Reshaping a nanobody against an acyl carrier protein

The target is an acyl carrier protein from Mycoplasmatota: MEILSVINNIAKKKKMAVTINDSNINKSYKELGIDSLDLFDIIVELESEFNIEFSDEKLMKIKTINDLILYIKELKK

The starting binder is a nanobody: QVQLVESGGGLVQPGGSLRLSCAASGISLSRTLNGWYRQAPGKQRELVARSFPRIFIDYADSVKGRFTISRDNDKSTVYLQMNSLKPEDTAVYYCNIYYLARKTRRVEDSWGQGTQVTVSS

The target site centres on a hydrophobic helical face made of L37, L39, F40, I43 and V44. D35 and S36 sit at one end, with Y29 nearby, while acidic E47, E53 and D56 and nonpolar L59 and M60 form another edge. Residues are numbered sequentially along each chain, without an antibody scheme.

All structures and binding effects here are inferred by computation, and none is measured. Each design makes one or more swaps in the incumbent, the best binder so far.

Problem: The binder's L33, in CDR1, rests against target S36, L37 and F40. What does L33F do?

Solution: Computed binding goes down. The model finds no reliable pose for this design, so there are no contacts to explain the loss.

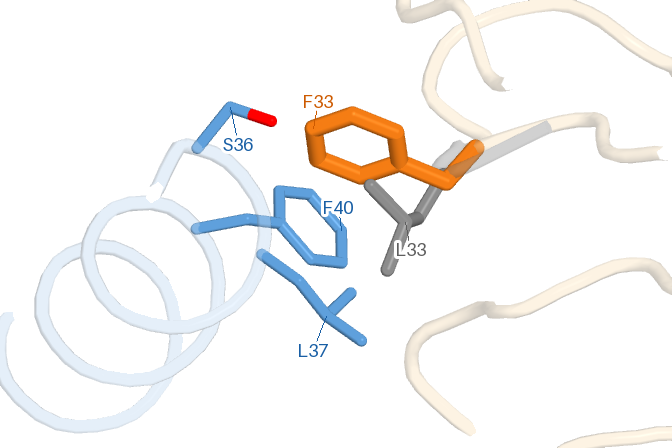
L33F beside target S36, L37 and F40, with the old side chain gray, the new one orange and target residues blue. In every panel, a dashed line is a polar contact in that particular model; a bond that most other predictions lack is treated as absent in the text.

Problem: How does L33K fare, putting a charge where that leucine meets target S36, L37 and F40?

Solution: It is predicted to impair binding. The pose is again uncertain, though a charge would plausibly be unwelcome against this nonpolar surface.

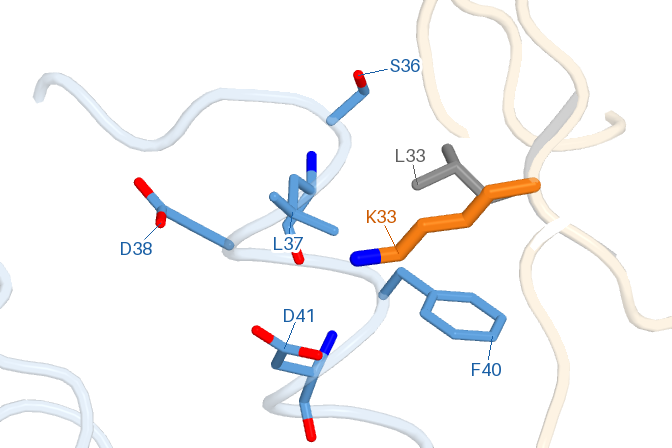
L33K laid onto the earlier design's pose, near target S36, L37, D38, F40 and D41.

Problem: In CDR3, the binder's Y98 lies against target F40. What follows from Y98Q?

Solution: Computed binding goes up, making this the incumbent. Glutamine still touches F40. Elsewhere, binder R31 gains contact with target F54 and a backbone hydrogen bond to target D56, while binder P53 replaces I55 against target L59. The smaller side chain may let the loops settle differently.

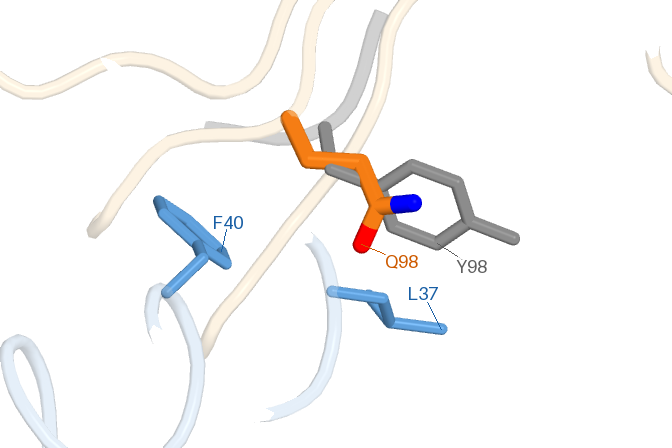
Y98Q with target L37 and F40.

Problem: Binder P53, in CDR2, touches target L59 and M60, and binder Q98 touches target F40. What comes of P53L/Q98R?

Solution: The pair is expected to enhance affinity greatly and is carried forward. L53 meets target D56 and L59, R98 spans target L37 and F40, and binder S30 gains a hydrogen bond to D56. Replacing proline may relax the loop, but this design alone cannot divide the credit.

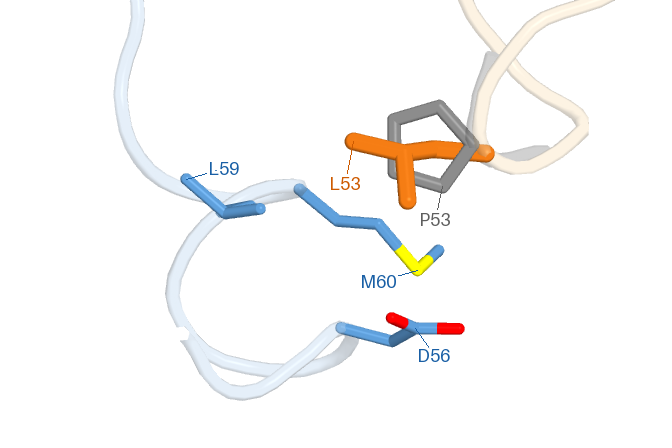
P53L with target D56, L59 and M60.

Problem: The binder's R54, also in CDR2, leans on target M60. Does R54V matter?

Solution: Computed binding hardly moves, and the incumbent stays. Valine makes no lasting contact with the target, suggesting that the arginine's contact contributes little.

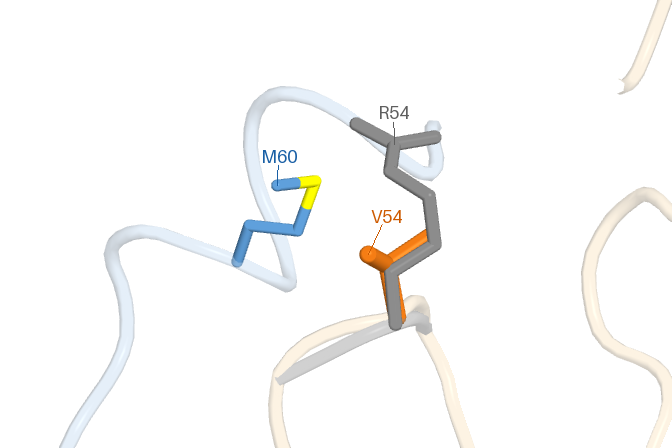
R54V with target M60.

Problem: Binder R50, in CDR2, forms a salt bridge with target D35, hydrogen bonds to S36 and touches L37. What happens with R50W?

Solution: Computed binding goes down sharply. Tryptophan lies against D35 and L37 and still hydrogen bonds to S36, but the salt bridge is gone. Covering the aspartate without balancing its charge is the likely cost.

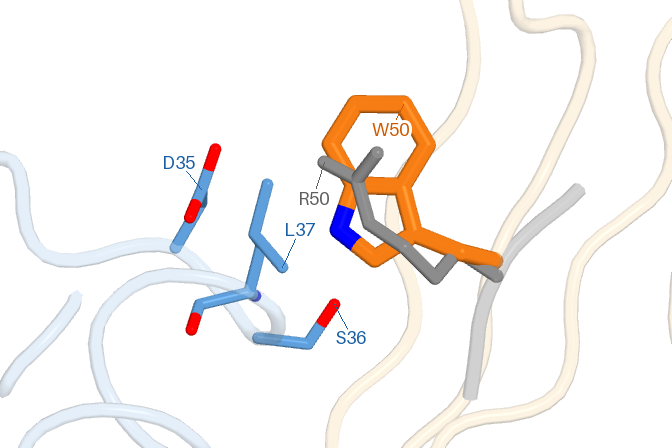
R50W with target D35, S36 and L37.

Problem: Binder R31, in CDR1, makes salt bridges to target E47, E53 and D56 and touches F54 and L59. Binder D58, in CDR2, hydrogen bonds to target S36 near the like charge of D35. What does R31K/D58K bring?

Solution: Predicted binding is about level, so neither swap is kept. K31 holds the E47 bridge and the F54 and L59 contacts, while K58 only grazes D35 and S36. The swaps could each be neutral, or they could cancel.

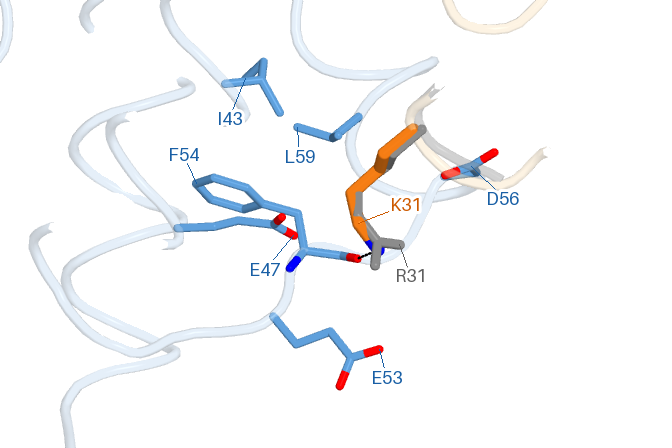
R31K with target I43, E47, E53, F54, D56 and L59.

Problem: Binder R98 covers target L37 and F40. What if R98Y restores the original tyrosine?

Solution: Expected affinity is essentially unchanged, and R98 stays. Tyrosine touches only F40, and the links from binder S30 to target D56 and binder R31 to target E53 lapse. This design differs from the start only by P53L yet matches the incumbent, which points to L53 as a major source of the earlier gain.

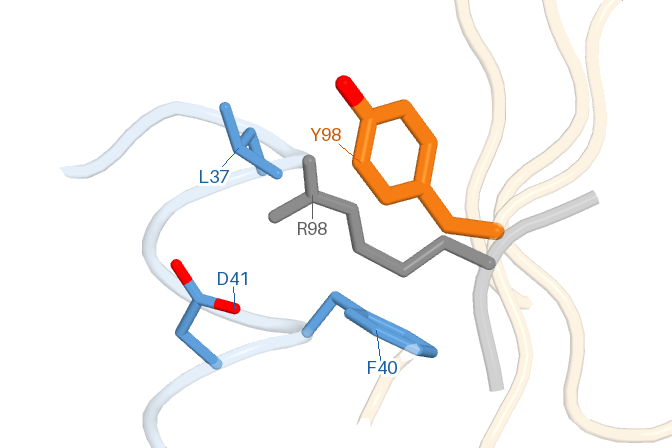
R98Y with target L37, F40 and D41.

Problem: In CDR1, binder S30 hydrogen bonds to target D56. How does S30N compare?

Solution: Computed binding holds steady, and serine remains. Asparagine touches D56 without the hydrogen bond, so that bond appears dispensable.

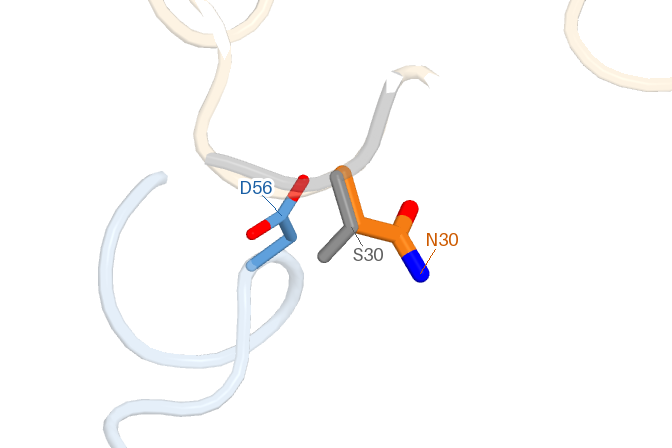
S30N with target D56.

Problem: Binder L53 sits against target D56 and L59. What is the effect of L53F?

Solution: The swap is expected to reduce affinity. The ring keeps both contacts and reaches target M60, but binder R31 loses its salt bridge to target E53, its backbone bond to D56 and its close fit against E47. Extra bulk seems to disturb the neighbouring loop.

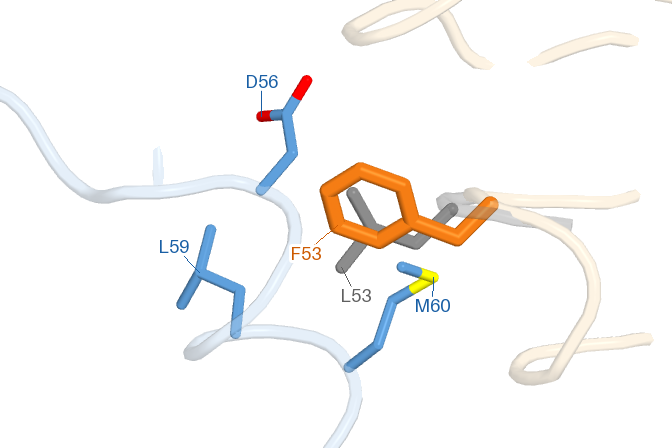
L53F with target D56, L59 and M60.

Problem: With binder L53 against target D56 and L59, and CDR3's L100 against target V44, what does L53K/L100Y do?

Solution: It is predicted to impair binding. K53 gains a salt bridge to D56 but leaves L59, while Y100 stays on V44. Binder S30 and R31 also lose contacts. Giving up nonpolar contact at 53 may outweigh the new charge pair, though either swap could be responsible.

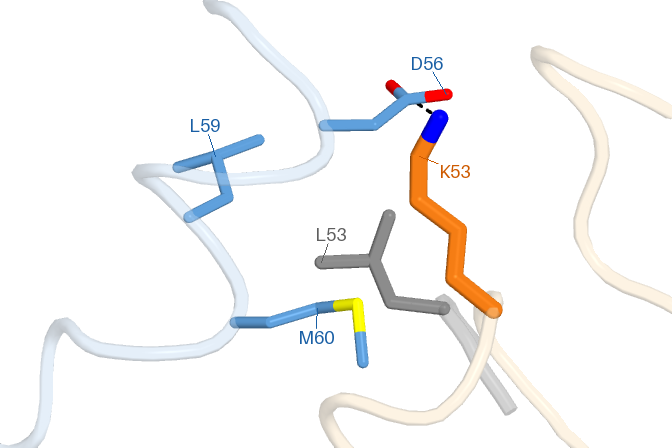
L53K with target D56, L59 and M60.

Problem: Binder R31 still pairs with target E47, E53 and D56 and touches F54 and L59. What does R31K do alone?

Solution: Computed binding goes up, giving a new incumbent. Lysine bridges only to E47, but retains the F54 and L59 contacts and the backbone-mediated hydrogen bonds with F54 and D56. These contacts do not explain the gain. The comparison does suggest that D58K cancels the benefit in the earlier pair, perhaps by losing the bonds to target S36.

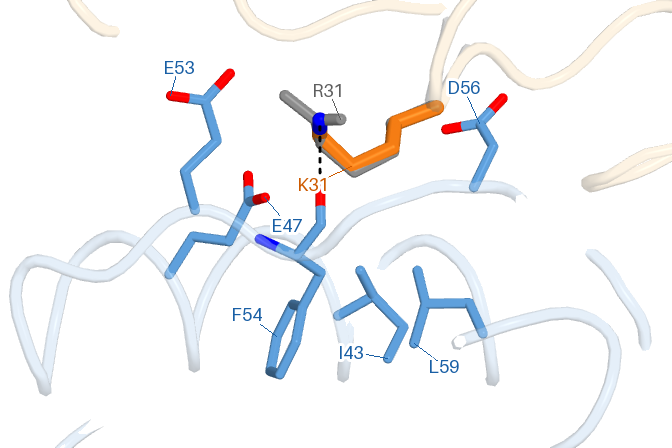
R31K with target I43, E47, E53, F54, D56 and L59.

Problem: Binder L33 remains against target S36, L37 and F40. How does L33Y turn out?

Solution: A large drop in affinity is predicted. Tyrosine keeps those contacts and adds a hydrogen bond to S36, but binder R50 loses its bonds to target D35 and S36. The larger ring probably crowds that arginine out of position.

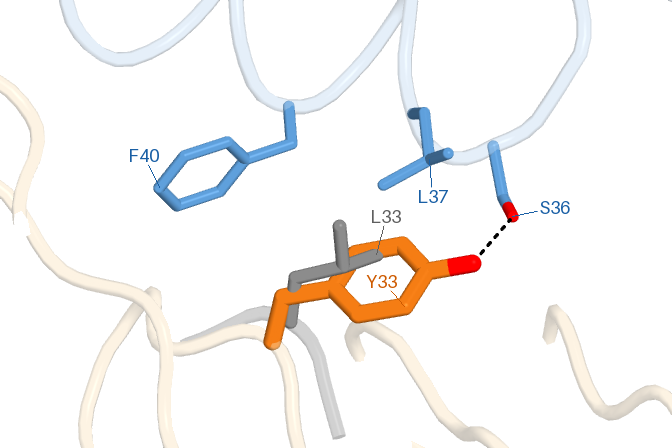
L33Y with target S36, L37 and F40.

Problem: What about L33T, a smaller residue where leucine spans target S36, L37 and F40?

Solution: Computed binding goes down. Threonine reaches only F40, and binder K31 fits less closely against target E47 and F54. A new salt bridge from binder R98 to target D41 does not compensate. Threonine seems too short and polar to fill the space.

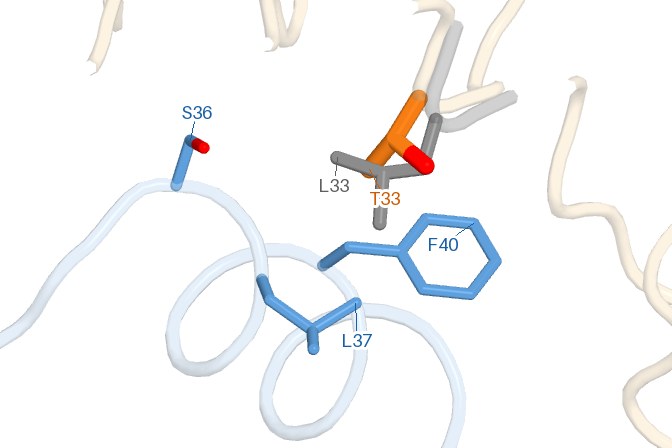
L33T with target S36, L37 and F40.

Problem: Binder F52, in CDR2, nestles among target L39, F40 and I43, while binder R98 covers target L37 and F40. What results from F52N/R98K?

Solution: The pair is predicted to impair binding severely. K98 keeps the arginine's contacts. N52 touches F40 and bonds to the backbone of target S36, but leaves L39 and I43, and binder K31 loses contacts too. The missing ring is the likelier cause, although the swaps are not separated.

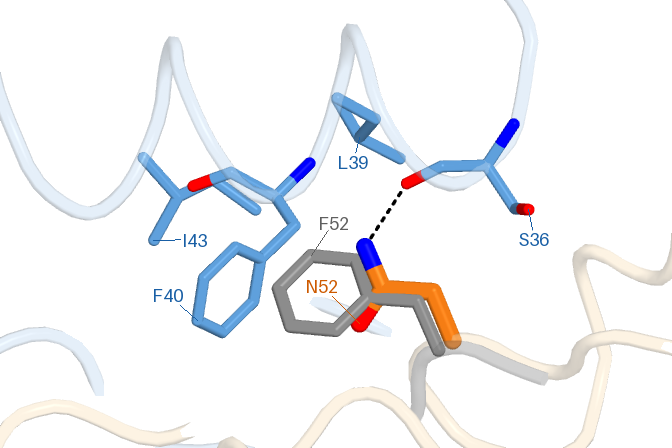
F52N with target S36, L39, F40 and I43.

Problem: Binder L33 touches target S36, L37 and F40, and binder D58 hydrogen bonds to that same serine. Where does L33D/D58E lead?

Solution: Computed binding goes down steeply. D33 hydrogen bonds to S36 and the L37 backbone, but E58 loses its S36 bonds while staying near target D35. Binder R50 releases both D35 and S36. Added negative charge may upset this polar network, with each swap's share unknown.

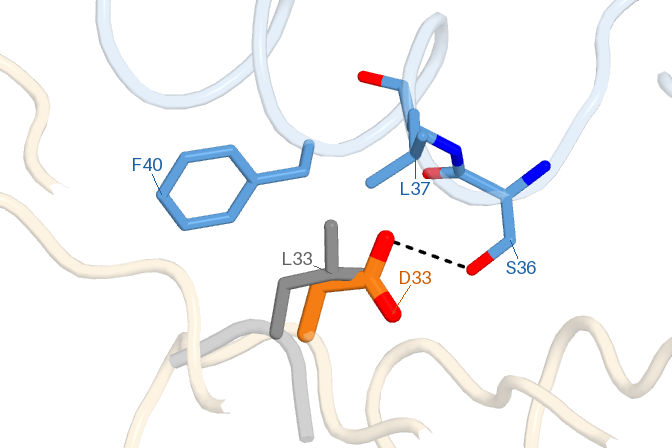
L33D with target S36, L37 and F40.

Problem: In the incumbent, CDR2's F56 contacts target Y29 and L39. What does F56V change?

Solution: It is predicted to improve binding and joins the incumbent. Valine touches target Y29, D35 and S36. Binder I55 now reaches target Y29 and L39, and binder F52 reaches S36, so removing the ring may let CDR2 sit closer.

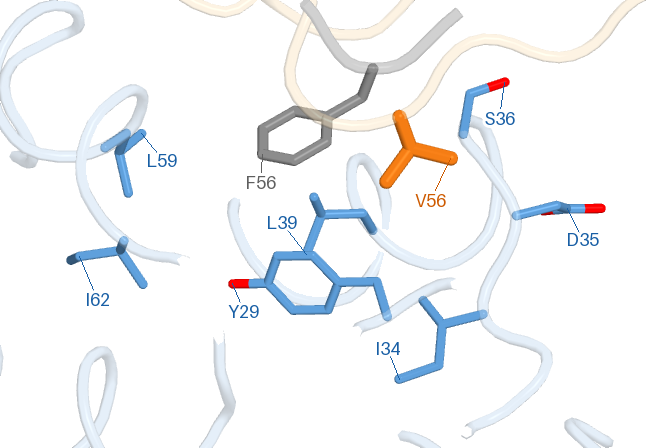
F56V with target Y29, D35, S36, L39 and their neighbours.

Problem: Binder S30 still hydrogen bonds to target D56. How does S30R fare on this acidic edge?

Solution: No clear change in affinity is expected, so serine stays. Arginine lies against D56 and forms a salt bridge with target E57, while binder L100 loses touch with target V44. The new charge pair may be too exposed to add much.

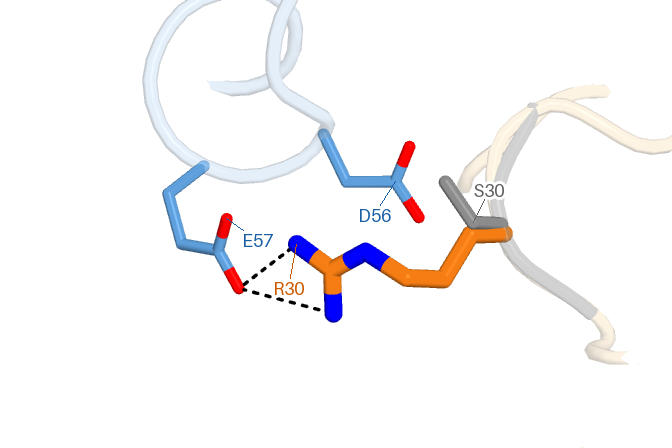
S30R with target D56 and E57.

Problem: Binder F52 now touches target S36, L39, F40 and I43. What happens with F52I?

Solution: The swap is expected to reduce affinity greatly. Isoleucine keeps the other contacts but misses I43, as asparagine does. Hydrophobicity alone seems insufficient without the ring's reach and shape.

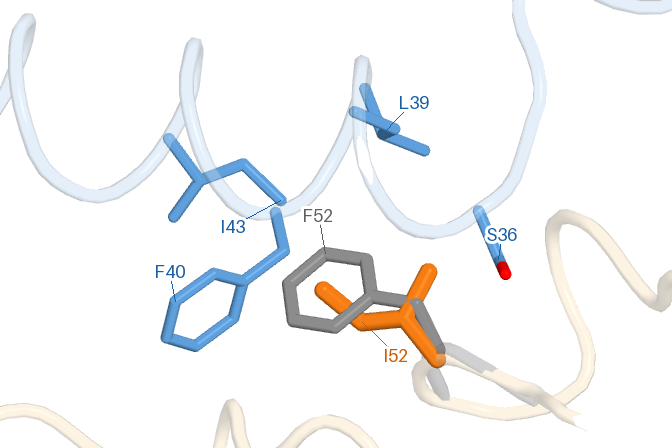
F52I with target S36, L39, F40 and I43.

The best design overall carries R31K/P53L/F56V/Y98R and is predicted to bind far better than the start, with a confidently modelled interface: QVQLVESGGGLVQPGGSLRLSCAASGISLSKTLNGWYRQAPGKQRELVARSFLRIVIDYADSVKGRFTISRDNDKSTVYLQMNSLKPEDTAVYYCNIRYLARKTRRVEDSWGQGTQVTVSS

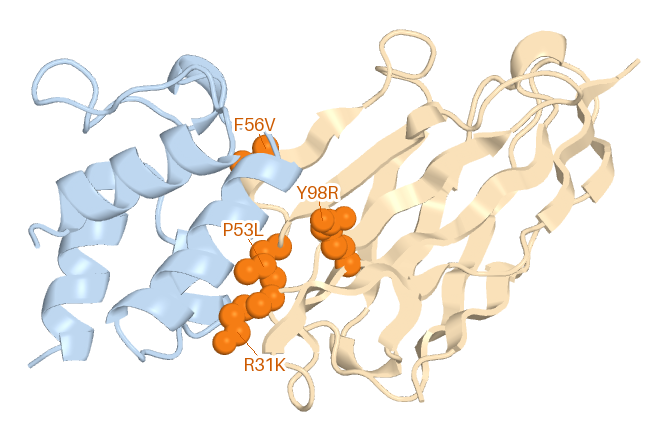
The final complex, with the target pale blue, the binder pale orange and the side chains that differ from the start as orange spheres.

Against this target's hydrophobic helix, the predictions favor a binder with leucine at 33, covering target L37 and F40, and phenylalanine at 52, reaching target I43. At the helix's polar end, they favor binder R50 paired with target D35, probably helped by binder D58 bonding to target S36.

Around that core, they favor lysine at binder position 31 facing target E47, leucine at 53 against target L59, and a compact valine at 56 beside target Y29. Binder positions 30 and 54 tolerate the swaps tried, and 98 accepts arginine or tyrosine once L53 is present.

The changes to avoid are aromatic bulk at binder positions 33 and 53, polar or charged residues at 33, removal of the ring at 52, and anything that separates binder R50 from target D35. A new hydrogen bond or salt bridge does not raise computed binding when it comes at the expense of these interactions.